User: How does a binder grip a site where aromatic rings and histidines mix with aliphatic loop residues and a charged lysine? The target is a type I restriction enzyme HsdR N-terminal domain-containing protein from Algoriphagus, and the design is a 68-residue minibinder.

Target sequence: MTPEEWVRQHWINFLINHHDFPRGLFSLEKGMKYNQLQKRTDLVVFGRDSKPYLLVECKAPAIKIDENTLSQAMVYNTKLNCPNLILSNGLVHVYLEYSIDGGRFVQRKKPPKTP

Starting binder: QNYMDVEDLEGYAQAGLDLLRERPEVLKNKEGRKVLILWYKNWKKRAKAFGSKKLKKIVKKYEKVLNQ

This is the structural model for those sequences.
């Protein structure tokens, strides 16, 4: 298991077991297997309306979370339109939420709530 | 900066401990051990800074798994 995949698995465990995210929102056998079809280290969590809700861009702990990380996540998010983004290397975490009033992503201090 | 508050970090560290207990084979990989040691050191430092008895207990359990 790569460091990036370990960070991804860590986020999945945390969101489900400590932040009340239902397991069904993470692409199970019966539903859309979005995360499996991509075969990437990023994580997409769906909302209860079946639309993408949260994108987690996972990096290995040795990689700095910077503007390049943000840009990569933003480009990918043009396809998904997640209202919530997390950029994380497992040590440092950036939480972003789309502000309808501001028309842009703004930084938050906490992970998004369960959808 | 972009560090978790104490309550979220307690949950995040517990998630890390649970995952390590489920997949201990990562300890046999040198890169895996380096990552786990980095997390251990970070969480130990944060536990002291926050004064969190709960996080200190989680960190101690994490240390035991690292040393097996």
């Amino acid at each position: 298991m790569t460091p990036e995949e370990w960070v991804r698995q860590h986020w999945i465990n945390f969101l489900i077991n400590h932040h009340d995210f239902p397991r069904g929102l993470f692409s199970l056998e019966k539903g859309m297997k979005y995360n499996q079809l991509q075969k990437r280290t990023d994580l997409v969590v769906f909302g209860r309306d079946s639309k993408p809700y949260l994108l987690v861009e996972c990096k290995a702990p040795a990689i700095k979370i910077d503007e390049n990380t943000l840009s990569q996540a933003m480009v990918y998010n043009t396809k998904l339109n997640c209202p919530n983004l997390i950029l994380s290397n497992g040590l440092v975490h950036v939480y972003l939420e789309y502000s309808i009033d501001g028309g842009r992503f703004v930084q938050r201090k906490k992970p998004p709530k369960t959808p | 900066q972009n560090y978790m508050d104490v309550e979220d970090l307690e949950g995040y560290a517990q998630a890390g401990l649970d995952l390590l207990r489920e997949r201990p084979e990562v300890l046999k990989n040198k890169e895996g051990r380096k990552v786990l040691i980095l997390w251990y050191k970070n969480w130990k430092k944060r536990a002291k800074a926050f004064g969190s008895k709960k996080l200190k207990k989680i960190v101690k359990k994490y240390e035991k798994v690292l040393n097996q």

Model: It has to cover nonpolar surface while leaving polar groups satisfied. The starting binder lays helix 1 along target H10 and F14 and helix 3 against target P3, W6 and L91, while its N-terminal loop meets target H93 and K110. All structures and effects here are predictions, untested by experiment.

User: Sort Y12F/L20N into one of three bins: stronger binder, weaker binder, or no change.

Model: A far weaker binder, by prediction, so the start remains the running best. In helix 1, F12 keeps the tyrosine's contacts with target H10, W11, F14, G90 and H93. Binder L20 only grazes target W6, and N20 has no lasting contact, while nearby binder R23 leaves target M1 and W6. Asparagine may unsettle the helix, but this mutant does not separate the replacements.

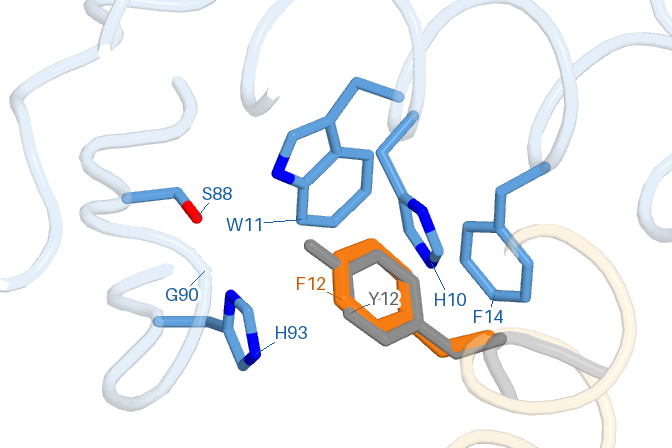
Y12F beside target H10, W11, F14 and H93, with the old side chain gray, the new one orange and target residues blue. The close-ups each come from a single predicted structure, whose polar contacts are dashed; the text counts only contacts that most of the models share.

User: True or false: Y12F/G32L strengthens binding to the target.

Model: True, predicted binding improves, and this mutant becomes the running best. Binder G32 in helix 3 has no stable contact, whereas leucine reaches target M1, P3 and W6. Binder F12 keeps the ring packing, though its backbone hydrogen bond to target H10 is absent here. The added nonpolar coverage plausibly helps, but neither replacement is isolated. Since Y12F appears here too, suspicion for the earlier loss falls on L20N.

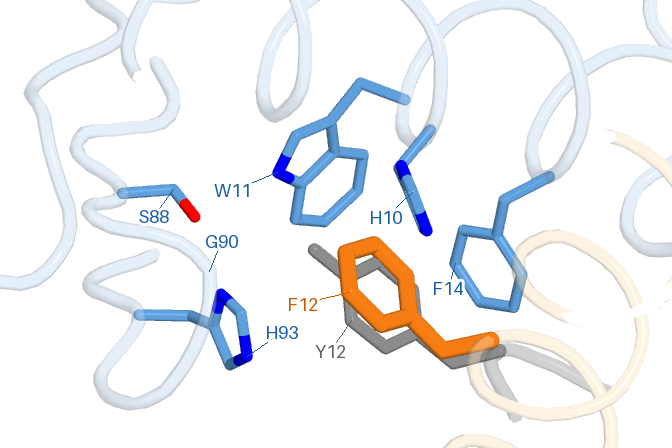
Y12F among target H10, W11, F14, G90 and H93.

User: Evaluate the effect of Y3L/E31N on affinity for the target.

Model: Predicted affinity decreases, and the pair is dropped. In the binder's N-terminal loop, Y3 rests on target V92, but leucine merely brushes target L91. Binder E31 lies against target P3, a contact the shorter asparagine loses. Either loss of packing could be responsible.

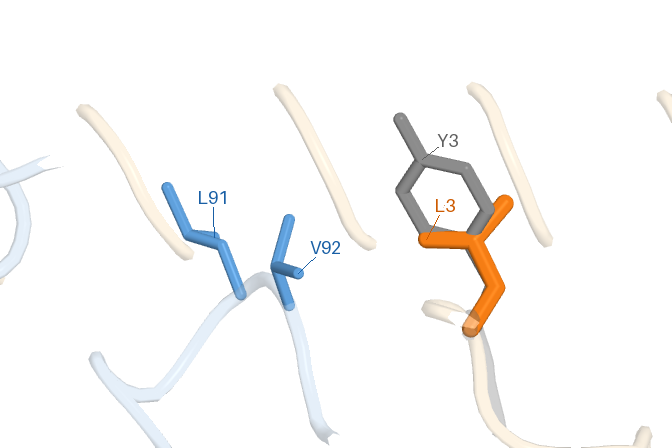
Y3L near target L91 and V92.

User: Does the W39L mutant bind less well than the running best?

Model: No, it is predicted to bind better, and W39L is carried forward. The helix 3 tryptophan touches target W6, V7, H10, P61, G90 and L91, of which leucine retains only G90 and L91. Binder L32 also shifts from target W6 to T2. The shrinking contacts do not explain the gain, though a smaller side chain might let the helix settle more comfortably.

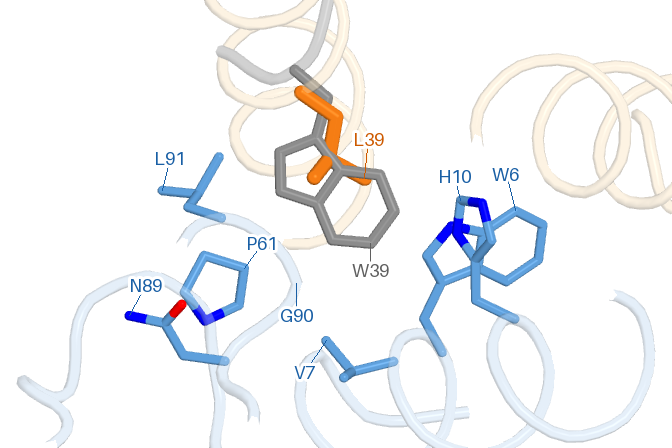
W39L with target W6, V7, H10, P61, G90 and L91.

User: Should L32F be avoided?

Model: Not necessarily; it is neutral in the prediction, and the running best keeps leucine. Phenylalanine holds target M1, T2 and P3 from helix 3 and adds W6, while binder E31 loses target P3. The larger ring seems to fit without a net benefit.

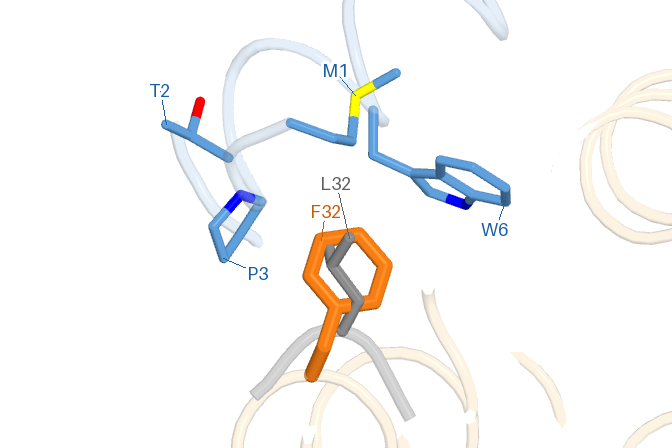
L32F beside target M1, T2, P3 and W6.

User: Classify the effect of Y3W on affinity: enhancing, neutral, or detrimental?

Model: Neutral, as modelled, so tyrosine stays. In the running best, binder Y3 only skims target L91 and V92. Tryptophan lies against target H93 and Q107 instead, but binder N2 loses its hydrogen bonds to those same residues. The gain and loss may cancel.

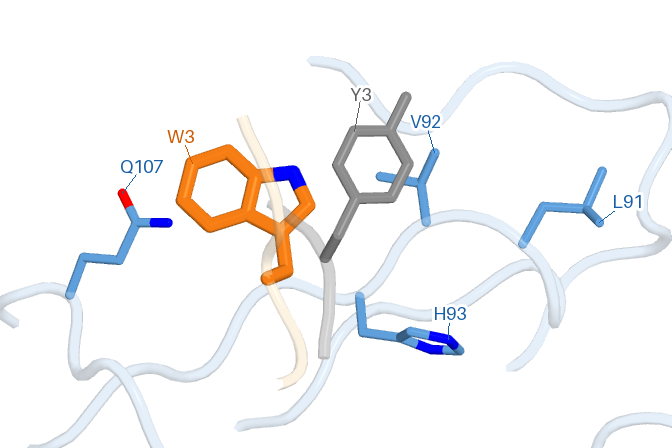
Y3W with target L91, V92, H93 and Q107.

User: Where does G16L belong: stronger binder, weaker binder, or no change?

Model: It is predicted to be a weaker binder and is set aside. Binder G16 in helix 1 makes a backbone hydrogen bond to target H10. Leucine trades this for packing against target W6 and H10, while binder D8 loses target F14 and H19. Glycine probably permits a close approach that a bulky side chain disturbs.

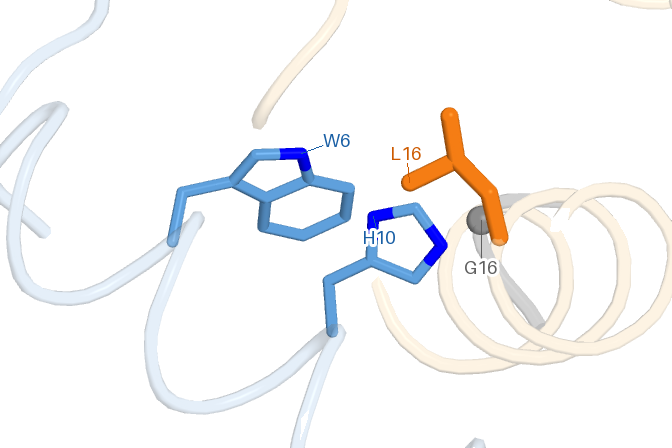
G16L next to target W6 and H10.

User: True or false: G11N/G16Y strengthens binding.

Model: False; computed binding gets far weaker, and both helix 1 glycines stay. Binder N11, like glycine, hardly reaches target F14 and H18. Binder Y16 gives up the backbone hydrogen bond to target H10, contacts target W6 and H10, and bonds to the target G90 backbone. Meanwhile, binder N2 loses its hydrogen bonds to target H93 and Q107, and binder M4 leaves target W11. This fits the idea that bulk at 16 displaces the binder, although G11N may contribute.

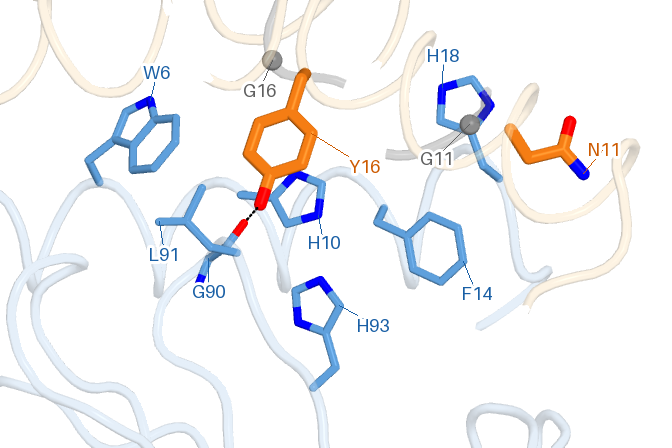
G11N/G16Y with target W6, H10, F14, H18 and G90.

User: What effect does G11A have on affinity?

Model: No discernible effect is predicted, so it is not adopted. The added methyl turns glancing contact with target F14 and H18 into real packing, while binder L39 loses target L91. This spot on helix 1 appears to have room for a small side chain without needing one.

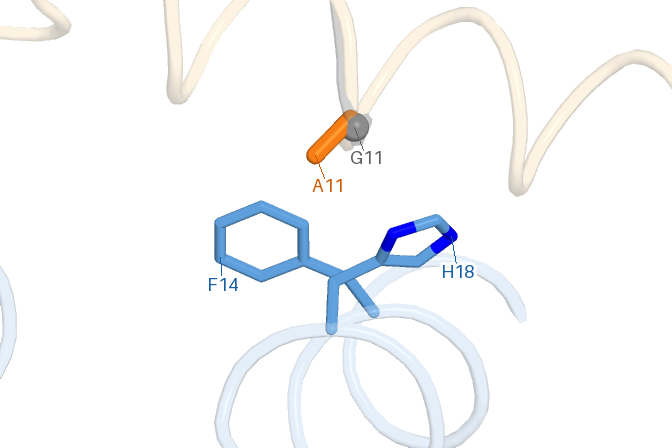
G11A beside target F14 and H18.

User: Does the F12L mutant bind less well than the running best?

Model: Yes, less well by prediction, so phenylalanine is retained. Leucine still meets target H10, F14 and H93 but misses W11 and G90. Binder N2 also loses its hydrogen bonds, and binder M4 its contact with target W11. A broad, flat ring likely fills this aromatic pocket better and helps position the N-terminal loop.

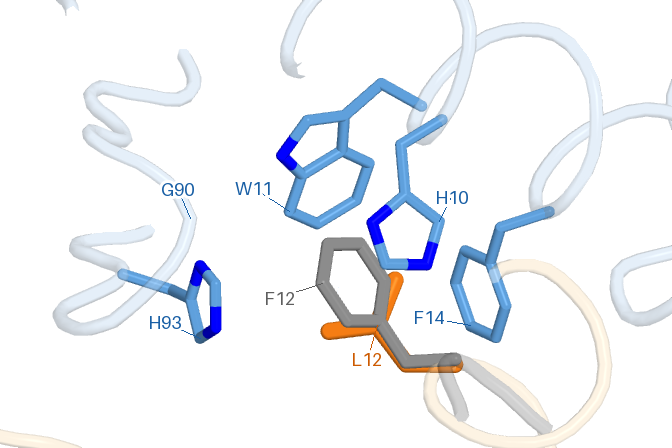
F12L among target H10, W11, F14, G90 and H93.

User: Is V26I a replacement to avoid?

Model: Not necessarily; modelled binding is about the same, and valine stays. Either side chain leans on target W6 from helix 2, so the extra carbon finds no new partner. Elsewhere, binder L32 loses target T2 at no evident cost.

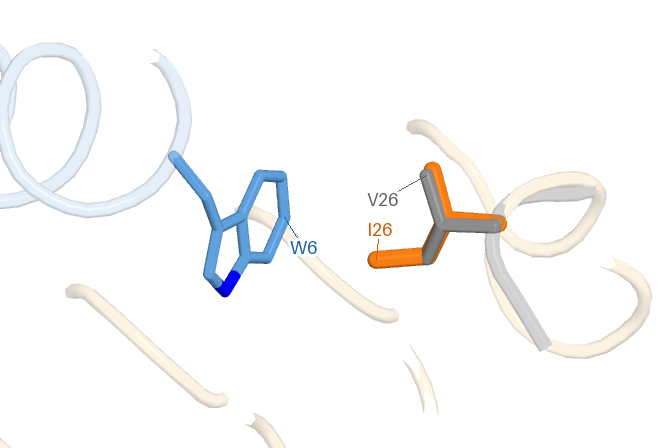
V26I next to target W6.

User: Is L32I/L36Q enhancing, neutral, or detrimental to affinity?

Model: Enhancing, according to the prediction, and both helix 3 replacements join the running best. Binder I32 keeps target M1, T2 and P3 and adds W6. At binder position 36, leucine's nonpolar contact with target W6 gives way to a glutamine hydrogen bond, and binder L20 also settles against that tryptophan. An indole offers both a greasy face and an NH donor, so the combination may suit it well, though neither replacement can take the credit alone.

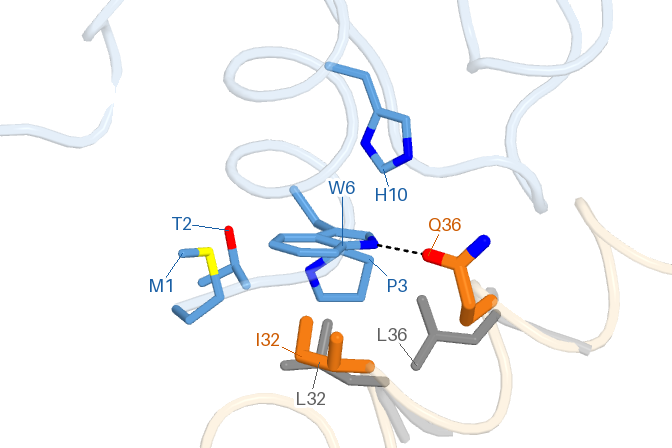
L32I/L36Q with target M1, T2, P3, W6 and H10.

User: Sort L38A/N42H: stronger binder, weaker binder, or no change.

Model: No change is predicted, and the running best stands. In helix 3, L38 only brushes target P61 and L91, and alanine still grazes L91. Binder H42 rests on target L91 as asparagine does. Little changes at the interface, which may explain the tolerance.

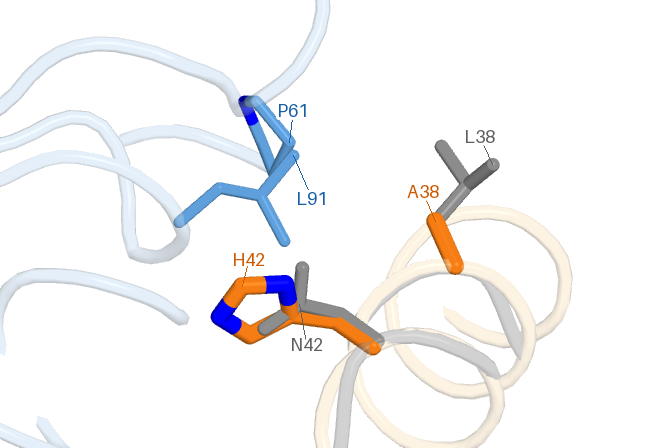
L38A/N42H near target P61 and L91.

User: True or false: D8L/F12I strengthens binding.

Model: False; binding is expected to be far weaker, and the mutant is discarded. Binder D8 in helix 1 forms a salt bridge with target K110 and a hydrogen bond with target H19. Leucine can make neither, offering only packing against target F14 and P111. Binder I12 has a backbone hydrogen bond to target H10 but, of the ring's packing partners, keeps only target F14. Binder M4 also leaves target W11 and F14. Lost charge pairing and a poorly filled pocket could both matter.

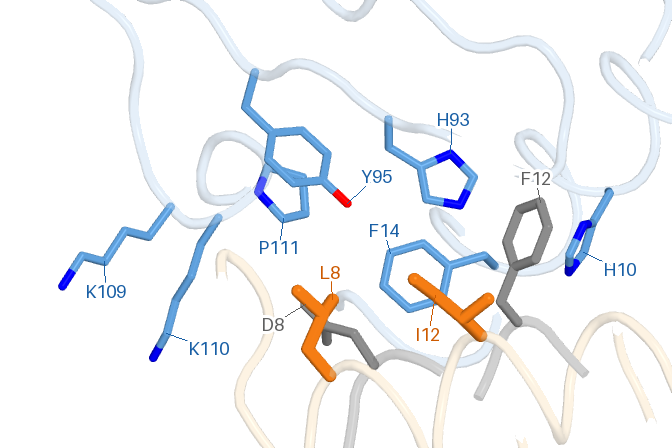
D8L/F12I with target H10, F14, H93, K110 and P111.

User: Evaluate the effect of G11D/N42H on affinity.

Model: Computed affinity shows no discernible change, so neither is kept. Binder D11 gains packing against target F14 and H18, much as alanine does, and binder H42 again preserves the contact with target L91. Binder F12 loses target G90 and binder E31 loses target P3, perhaps offsetting any gain.

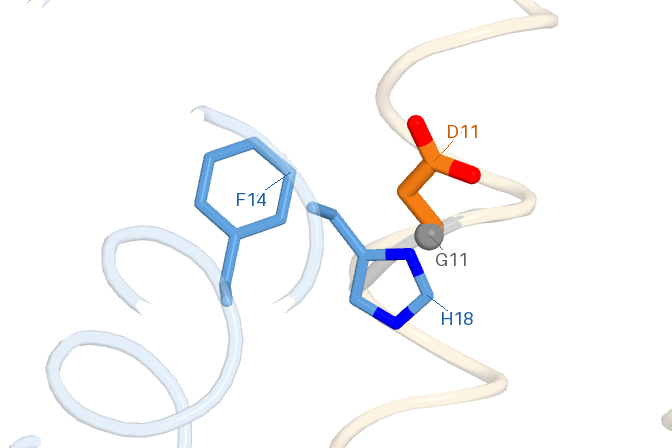
G11D beside target F14 and H18.

User: Does the D5E mutant bind less well than the running best?

Model: No, about as well in the prediction, and aspartate stays. From the N-terminal loop, the longer glutamate keeps the salt bridge to target K110 and also lies against that lysine, but binder D8 loses its own bridge to it. Either acid seems adequate here.

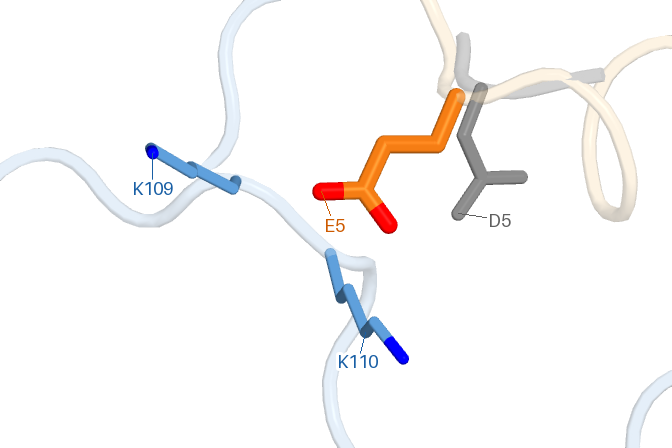
D5E near target K109 and K110.

User: Which design is best overall?

Model: The one carrying Y12F/G32I/L36Q/W39L relative to the start. It is predicted to bind far better than the starting binder, with a confidently modelled interface.

Final binder: QNYMDVEDLEGFAQAGLDLLRERPEVLKNKEIRKVQILLYKNWKKRAKAFGSKKLKKIVKKYEKVLNQ

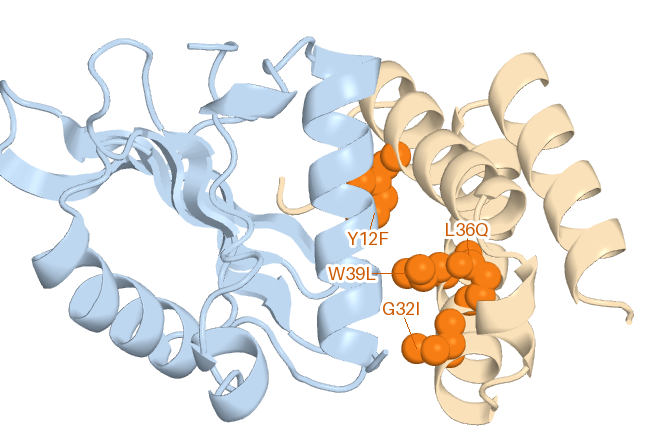
The whole final complex, with the target pale blue, the binder pale orange and side chains that differ from the start as orange spheres.

User: What does this target want from a binder?

Model: The predictions favor an aromatic ring at binder position 12, set among target H10, W11, F14 and H93, and glycine at binder 16, where helix 1 passes target H10. They favor keeping acids at binder 5 and 8 near target K110, along with a loop in which binder N2 pairs with the target H93 backbone and binder M4 covers target W11 and F14.

Around target W6, the preferred arrangement combines nonpolar side chains at binder 19, 20, 26 and 32 with a hydrogen-bonding glutamine at 36. Binder 32 also covers the target's N-terminus, and leucine is favored over tryptophan at binder 39, against target G90 and L91. Binder 11, 38 and 42 tolerate some variation without predicted gain.

The predictions argue against bulk at binder 16 and aliphatic side chains at 12. L20N, D8L, Y3L and E31N are also suspect, though each appears only in a pair. Extra contact alone is a poor guide, especially when it comes at the cost of existing hydrogen bonds.